# Designing a nanobody against a bacterial four-helix bundle

An arginine near the start of the target chain is the landmark of this site, lying between two aspartates of the starting nanobody. The target is a bacterial four-helix bundle protein, and the site is a largely helical surface rich in positive charge.

Target sequence: MKTFRTFRLASKFYKLCRALPLKGTMRDQLLRAASSIALNLAEGRGKSSLKDQRRFFHIALGSLRECQAIFILEELEESPAYKVLDSLGAHLYRLIQNMQ

Starting nanobody: QVQLVESGGGLVQSGDSLRLSCTASGRIISSADLGWYRQAPGKRRELVADIIIYDVIYYADSVKGRFTISRDNTKDTVYLQMNSLKPEDTAVYYCNAYRVGTNADYWGKGTQVTVSS

This is the structural model for those sequences.
């Protein structure tokens, strides 16, 4: 997990999301989606079959897109968290691409 | 065409410090995943440290607390500060830059670090 760049980015993203000045339902939605990215990456990494790994990485991708939508709705695209999310998305895309 | 050039290697005594530098010929340092790898004689190349966006940093357990990776985007340079060097740190050290967006991987030619007891 320490060398898993995509997971390390997801972990950083989650921590930055906790520090955002969001409140109420949108904060809860964001943190649930952000943690889902990291947890599905971790679970997929631990699977023995490529098909199972890919399944969990695609779930992580869905959660990532949800986070992107929340950032757009809350006008947070200039935040450091969004820049980390963009890098996380690029790494996750490449991870899935490398699995055919 | 991107080239990475390492410098700062040499022969030092156990306990000494060295700072390695890696300069890119293109403007890739700000947008790439950056790493230092090392290869000792008869061994496979191993990751020593890497840095991604916003100080997302990894260190191998064998160097944690002694080595520090950093970058200077204005100089297109990535550094490895190596403190409290040990004979087991003896290796050729390689700079790596990976552009995730283009799946492009760049390697330097390496710089020798030799730590005598």
């Amino acid at each position: 997990m320490k060398t898993f760049r995509t997971f390390r980015l997801a972990s950083k993203f989650y921590k930055l999301c906790r520090a955002l000045p969001l409140k109420g339902t949108m904060r809860d939605q964001l943190l649930r989606a952000a943690s889902s990215i990291a947890l599905n990456l971790a679970e997929g990494r631990g699977k023995s079959s490529l098909k199972d790994q890919r399944r969990f990485f695609h779930i992580a991708l869905g959660s990532l897109r949800e986070c992107q939508a929340i950032f757009i709705l809350e006008e947070l695209e200039e935040s450091p968290a969004y820049k980390v999310l963009d890098s996380l998305g690029a790494h996750l895309y490449r991870l899935i691409q490398n699995m055919q | 065409q991107v080239q990475l050039v390492e410098s700062g290697g040499g022969l030092v005594q156990s306990g000494d410090s060295l700072r390695l530098s890696c300069t890119a010929s293109g403007r890739i340092i700000s947008s790439a995943d950056l790493g230092w790898y090392r290869q000792a004689p008869g061994k496979r190349r191993e990751l020593v440290a890497d840095i991604i966006i916003y100080d997302v940093i990894y260190y191998a357990d064998s160097v944690k607390g002694r080595f520090t990776i950093s970058r200077d985007n204005t100089k297109d340079t990535v550094y490895l500060q190596m403190n409290s060097l040990k004979p087991e740190d003896t290796a050729v050290y390689y700079c790596n830059a990976y552009r995730v967006g283009t799946n492009a991987d760049y390697w330097g030619k390496g710089t020798q670090v030799t730590v005598s007891s």

Residues are numbered sequentially along each chain, without an antibody numbering scheme. All structures and outcomes here are computed, and none has been checked by experiment.

The landmark, target R5, forms salt bridges with D33 in the binder's CDR1 and D50 in CDR2. The rest of CDR2 spreads across the target from K2 and T3, past R8, L9 and K12, to P80, K83, V84 and S87. CDR3 meets target A90, H91 and R94. Each round mutates the best design so far and is compared with it.

## Round 1: D33→L + T102→D

D33→L + T102→D makes predicted binding much weaker. Leucine still lies against target R5 but cannot keep aspartate's salt bridge to it or its hydrogen bond to target H91. D102, in CDR3, finds no stable partner. Binder N96 and D105 pick up R5 while D50 lets go, apparently a poor exchange, and the starting design stays.

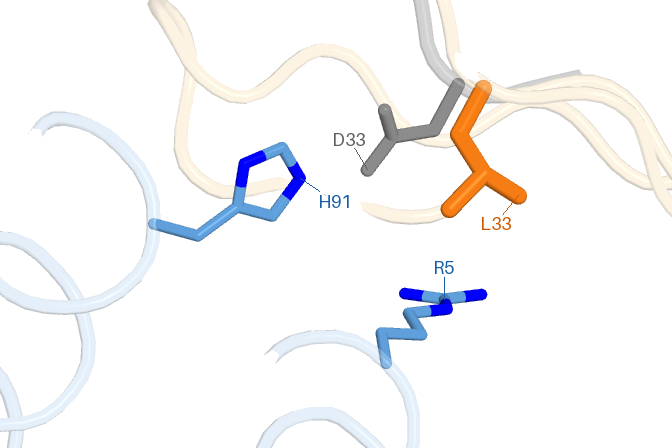
D33→L beside target R5 and H91, with the old side chain gray, the new one orange and target residues blue. Only one of the repeated predictions is pictured each time, with dashes for its possible hydrogen bonds; only those that persist from model to model count as bonds in the text.

## Round 2: D50→E + Y54→F

Predicted binding is much weaker with D50→E + Y54→F, both in CDR2. The longer E50 keeps the salt bridges to target R5 and R8. F54 leaves target P80, stays on K83 and V84, and adds packing and a backbone hydrogen bond with K12. These reasonable-looking contacts do not explain the drop, and the pair is discarded.

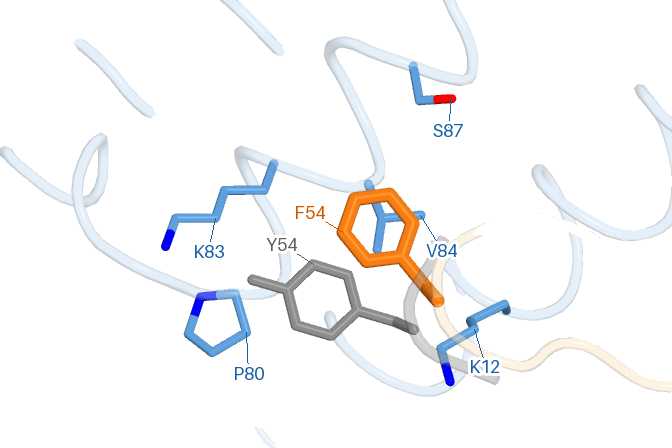
Y54→F with target K12, P80, K83, V84 and S87.

## Round 3: D33→N + Y54→D

D33→N + Y54→D also gives much weaker predicted binding. Neutral N33 preserves the hydrogen bond to target H91, but neither it nor D50 now bridges to R5. D54 gains a salt bridge to target K83 at the price of all the ring's packing. An exposed charge pair probably repays little of those losses.

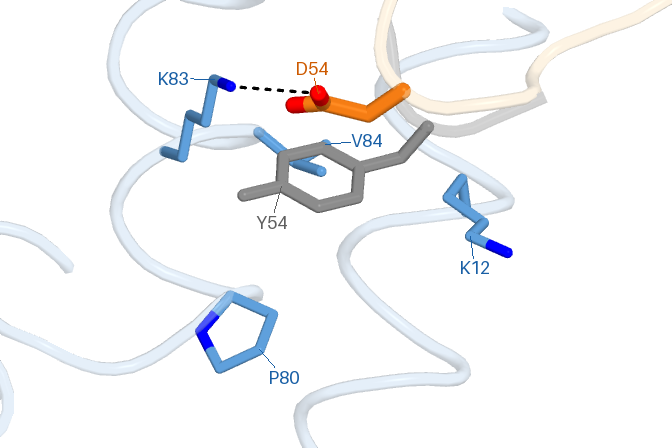
Y54→D near target K12, P80, K83 and V84.

## Round 4: V56→I + Y58→R

With V56→I + Y58→R, predicted binding is much weaker, and the model cannot place the binder reliably. In CDR2, V56 had rested on target R8 and K12, and Y58 on K2 and T3. Isoleucine adds bulk, while arginine brings positive charge toward K2; either could be the trouble.

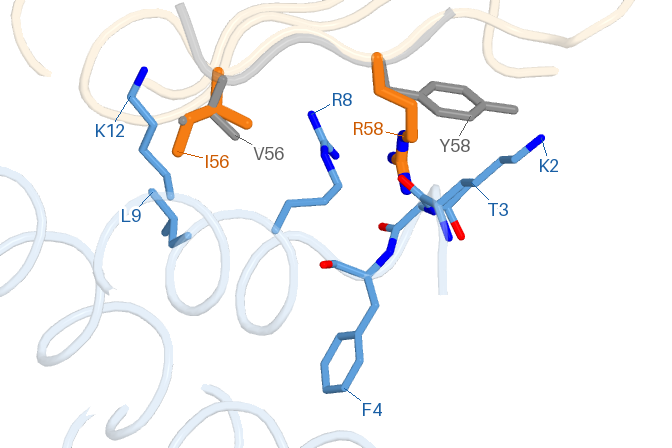
V56→I + Y58→R laid onto the earlier pose, near target K2, T3, R8 and K12.

## Round 5: V100→D + N103→G

The CDR3 pair V100→D + N103→G leaves predicted binding much weaker, with no dependable pose. V100 had covered target A90, H91 and R94, and N103 had leaned on R94. Aspartate might seem a match for that arginine, but it puts a charge where a nonpolar side chain was packed. Glycine also removes a side chain and may loosen the loop.

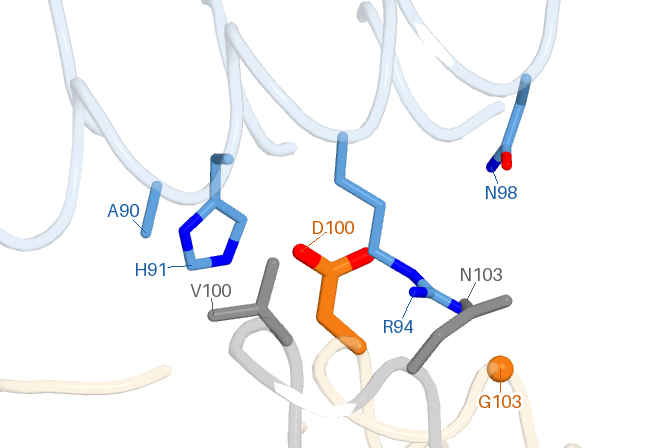
V100→D + N103→G with target A90, H91, R94 and N98.

## Round 6: D50→E + Y54→V

D50→E + Y54→V yields weaker predicted binding, so the starting design remains the best design so far. E50 again bridges to target R5 and R8. The small V54 reaches target V84 and S87 but gives up P80 and K83, and binder I53 loses S87. Reduced coverage may contribute, although the ring-bearing variant of round 2 fared worse still.

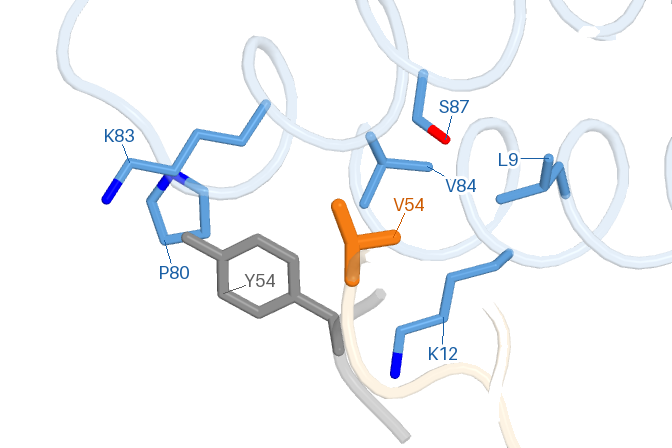
Y54→V among target P80, K83, V84 and S87.

## Round 7: D33→W + D50→Y

Predicted binding becomes much weaker after D33→W + D50→Y, and no trustworthy arrangement emerges. Both acids that paired with target R5 are gone, including the one shared with R8. Aromatic rings can stack against arginine, but here they probably crowd the space as well as leaving its charge unbalanced.

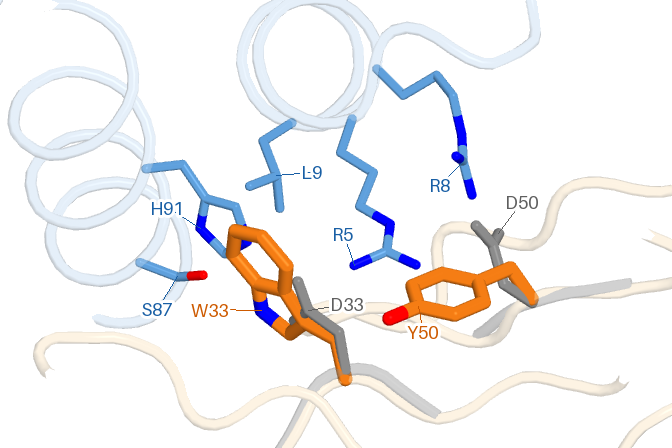
D33→W + D50→Y laid onto the earlier pose, around target R5, R8 and H91.

## Round 8: D33→M + I52→R

For D33→M + I52→R, predicted binding is much weaker and the placement is uncertain. Methionine cannot replace D33's salt bridge to target R5. I52, in CDR2, had lain against target R5 and L9, so an arginine there would face both a like charge and a hydrophobic side chain.

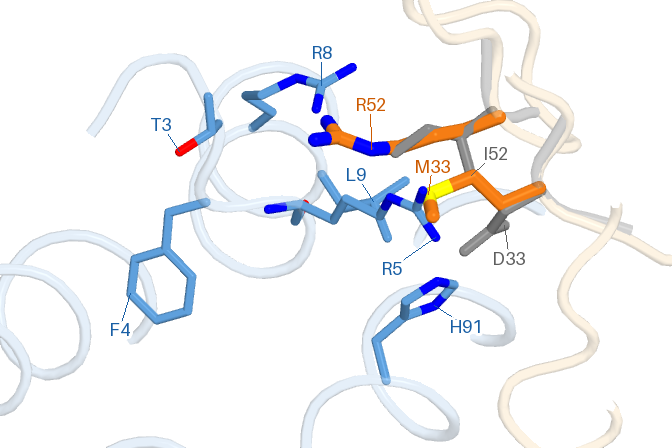
D33→M + I52→R laid onto the earlier pose, beside target R5, R8, L9 and H91.

## Round 9: V100→D + N103→Q

V100→D + N103→Q produces much weaker predicted binding, again without a settled pose. Unlike the glycine of round 5, glutamine keeps an amide available for target R94, yet the result is the same. Suspicion falls on the shared D100, which would have to shed water to lie on target A90 and H91.

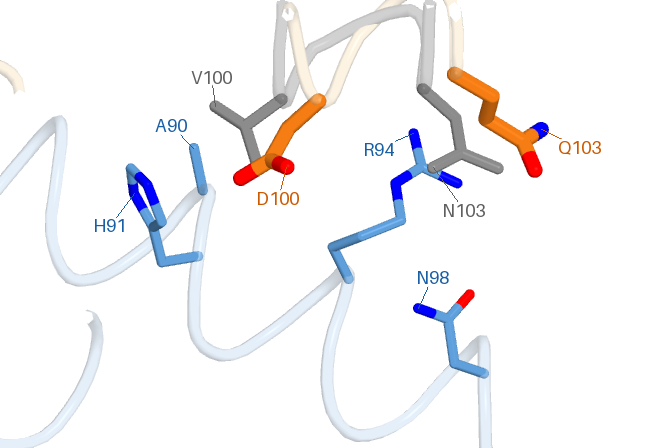
V100→D + N103→Q with target A90, H91, R94 and N98.

## Round 10: V100→K + T102→D

Much weaker predicted binding follows V100→K + T102→D, and the model finds no convincing complex. Lysine replaces valine's compact packing with a positive charge near target R94, which T102 had only grazed. Both charges have now fared badly at binder position 100, suggesting it prefers a neutral residue, though D102 also appeared in round 1 and may share the blame.

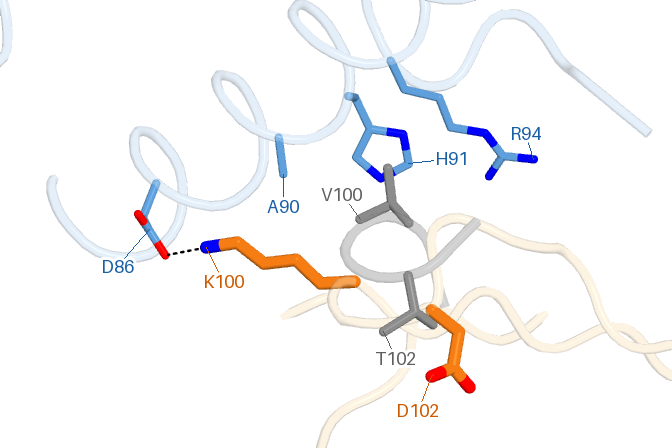
V100→K + T102→D near target D86, A90, H91 and R94.

## Round 11: Y54→R + N103→D

Y54→R + N103→D makes predicted binding much weaker, and the binder moves on the target. R54 leaves the tyrosine's patch for target S87 and A90, while D103 goes from target R94 to K2. Both D33 and D50 lose their salt bridges to target R5. Repulsion from target K83 may help drive the shift. The starting design still stands.

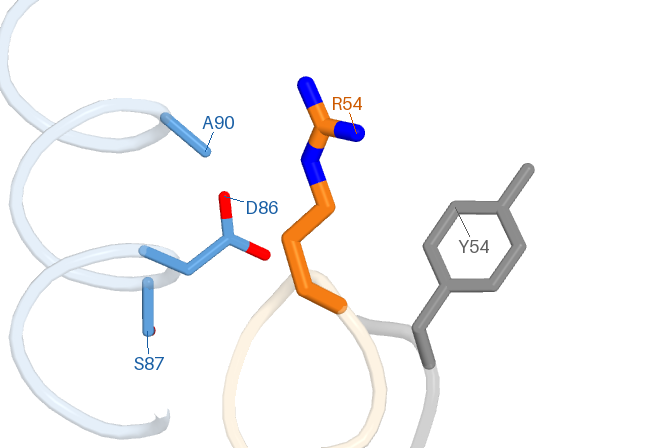
Y54→R near target D86, S87 and A90, with the old binder laid onto the new pose.

## Round 12: Y54→F + T102→Y

Predicted binding is stronger with Y54→F + T102→Y, which becomes the best design so far. F54 trades target P80 for L9, K12 and S87 while keeping K83 and V84. Its nonpolar ring suits the leucine, valine and lysine stems. Y102 only brushes target R94, as threonine did. Binder N96 and N103 gain hydrogen bonds to target R5 and N98, respectively, and I53 takes over target L9 from I52. D33 loses its R5 salt bridge, so that bond appears dispensable.

F54 also featured in round 2, which casts suspicion on E50 there, although Y102 could be helping here by shaping CDR3.

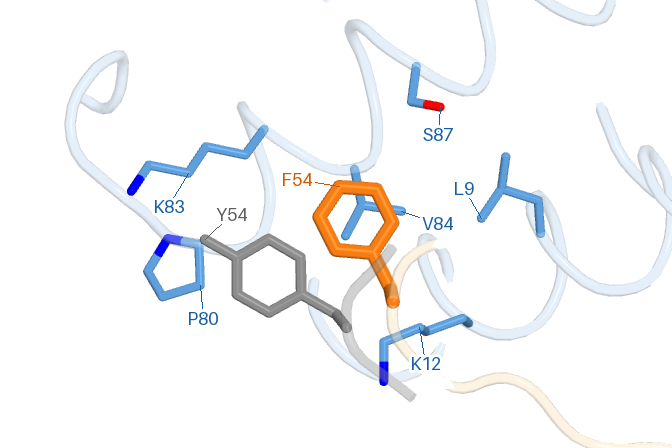
Y54→F with target L9, K12, P80, K83, V84 and S87.

## Round 13: V100→Y + G101→R

V100→Y + G101→R gives stronger predicted binding, and both mutations are carried forward. Y100 keeps valine's hold on target A90 and H91 and its backbone hydrogen bond to R94, adding packing and a hydrogen bond at S87. G101 had offered only a backbone bond to R94; R101 instead forms a salt bridge with target D86, hydrogen-bonds to S87 and lies on A90. Positive charge plausibly works here because it reaches the one acid in a basic site.

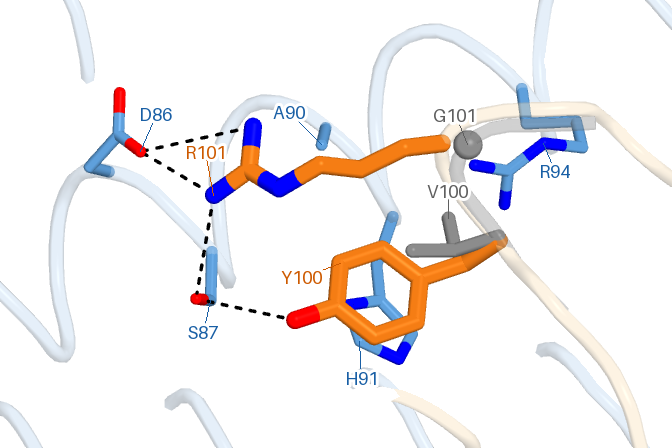
V100→Y + G101→R with target D86, S87, A90, H91 and R94.

## Round 14: Y98→Q + R101→L

With Y98→Q + R101→L in CDR3, predicted binding is much weaker and the pose changes. Binder position 98 moves from target K2 to A90 and R94. L101 settles against target Q68, Y82 and D86, with a backbone hydrogen bond to D86 but no salt bridge. Binder D33, V56 and Y58 each lose a contact. The missing charge pair may let the binder slide, and the round 13 design stays.

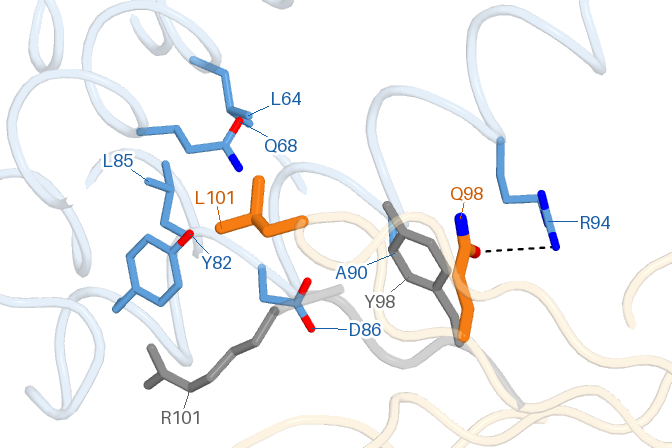
Y98→Q + R101→L near target Q68, Y82, D86, A90 and R94, with the old binder laid onto the new pose.

## Round 15: I53→M + Y98→D

I53→M + Y98→D brings stronger predicted binding and becomes the best design so far. Binder Y98 had rested on target K2, whereas D98 forms salt bridges with both R5 and R94, linking the two sides of the site. In CDR2, M53 only skims target L9, S87 and H91, but neighboring I52 gains R8 and L9, and framework L47 meets target T3. The double salt bridge is the likelier source of the gain, though neither mutation is tested alone.

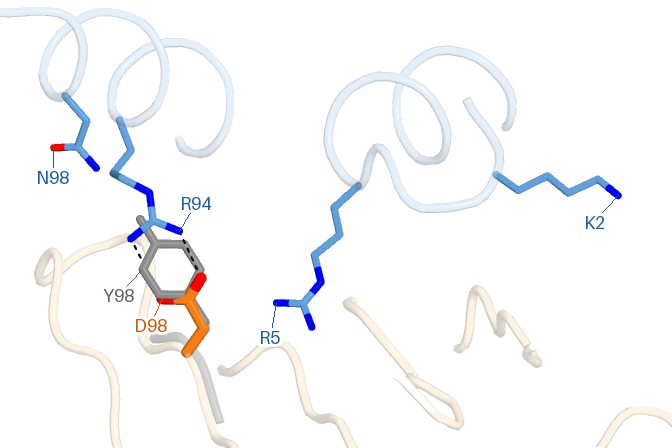
Y98→D with target K2, R5, R94 and N98.

## Round 16: I57→V + R101→G

Predicted binding is much weaker for I57→V + R101→G, which has no reliable pose and is dropped. I57, in CDR2, had scarcely reached target R8, so trimming it looks minor. Glycine removes R101's salt bridge to target D86 and its cover of A90. Earlier designs managed with G101, so the remodeled loop may have come to depend on arginine.

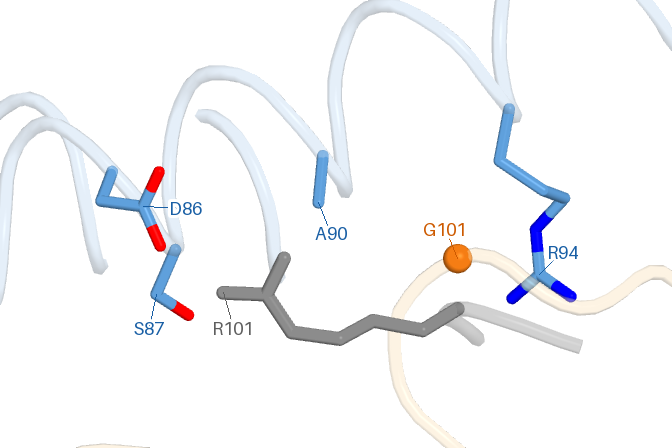
R101→G laid onto the earlier pose, near target D86, S87, A90 and R94.

## Round 17: M53→L + F54→E

M53→L + F54→E results in weaker predicted binding and is not kept. L53 sits against target V84 and S87, but E54 holds nothing consistently, where the ring had covered K12, K83, V84 and S87. Binder N103 also releases target R94. New salt bridges from binder D33 to target R5 and binder D55 to target K12 apparently cannot compensate. As in round 3, nearby lysines do not make an acid a good substitute for a ring.

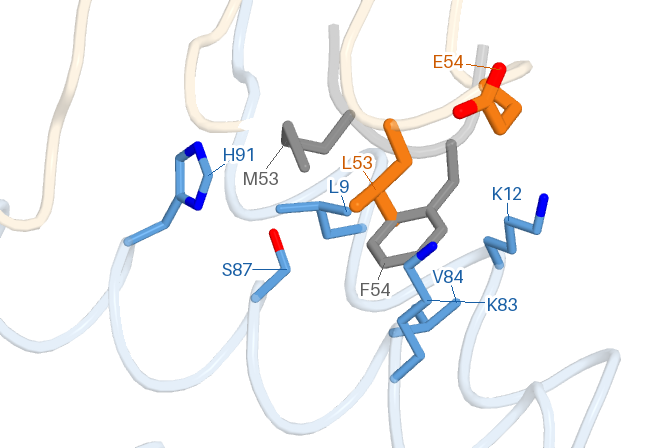
M53→L + F54→E among target L9, K12, K83, V84, S87 and H91.

## Round 18: Y100→I + R101→L

After Y100→I + R101→L, predicted binding is much weaker. I100 covers target A90, H91 and R94, much as valine once did, but lacks tyrosine's hydrogen bond to S87. L101 loses the salt bridge and hardly reaches target D86 or A90, while binder F54 slips off target K12 and K83. Hydrophobic bulk alone seems insufficient in this part of CDR3, and the round 15 design stays.

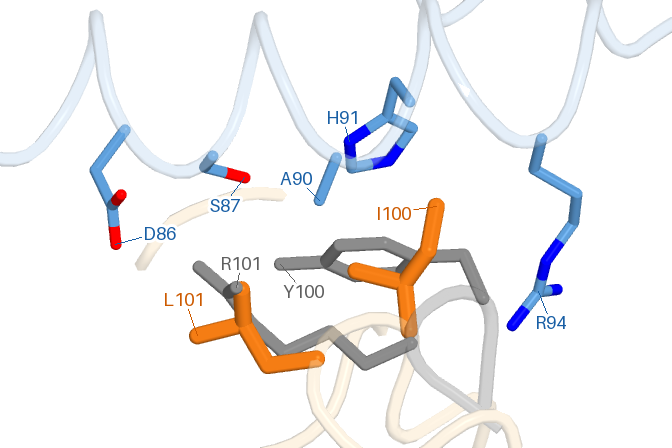
Y100→I + R101→L with target D86, S87, A90, H91 and R94.

## Round 19: I52→W + D98→K

I52→W + D98→K leaves predicted binding much weaker, with no credible placement. Tryptophan is probably too large for the space I52 fills against target R5, R8 and L9. Lysine at binder position 98 would turn two salt bridges into repulsion from target R5 and R94.

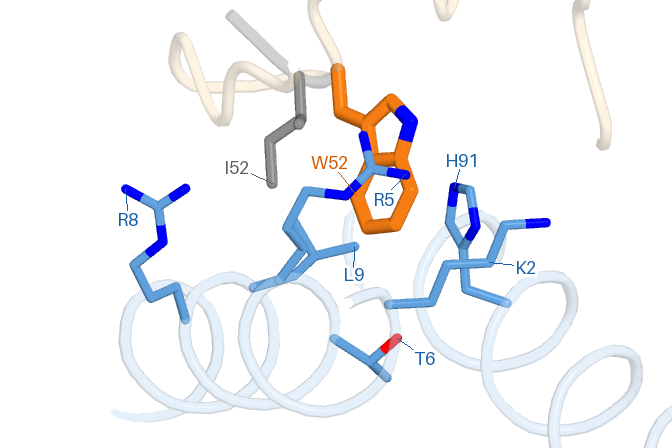
I52→W near target R5, R8, L9 and H91.

## The resulting design

The best design overall comes from round 15 and carries I53→M + Y54→F + Y98→D + V100→Y + G101→R + T102→Y. Its predicted binding is much stronger than that of the starting nanobody, and its interface is modeled with confidence.

Final nanobody: QVQLVESGGGLVQSGDSLRLSCTASGRIISSADLGWYRQAPGKRRELVADIIMFDVIYYADSVKGRFTISRDNTKDTVYLQMNSLKPEDTAVYYCNADRYRYNADYWGKGTQVTVSS

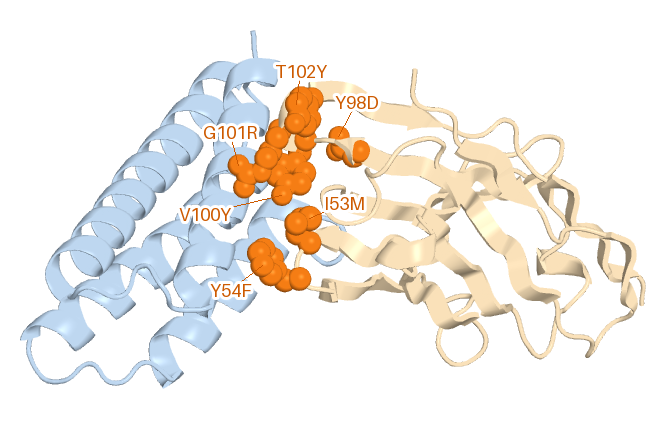
The whole final complex, with the target pale blue, the binder pale orange and side chains that differ from the start as orange spheres.

## What this target wants from a binder

The predictions favor short acids aimed at the target's arginines: binder D50 for R5 and R8, and D98 for R5 and R94. They also favor keeping binder D33, which lies against target R5 and hydrogen-bonds to H91 even without a salt bridge.

In CDR2, the preference is for nonpolar packing: I52 against target R5, R8 and L9, and F54 across target K12, K83, V84 and S87, supported by binder V56 and Y58. In CDR3, it is for a neutral Y100 on target A90 and H91 with a hydrogen bond to S87, R101 reaching target D86, and the amide of N103 meeting target R94 and N98.

The predictions disfavor charges at binder positions 54 and 100, positive residues facing the target's basic ones, extra bulk at binder positions 33, 50 and 52, and removal of R101 once it is in place. Because every mutation is tested with a partner, these position-by-position preferences remain inferences.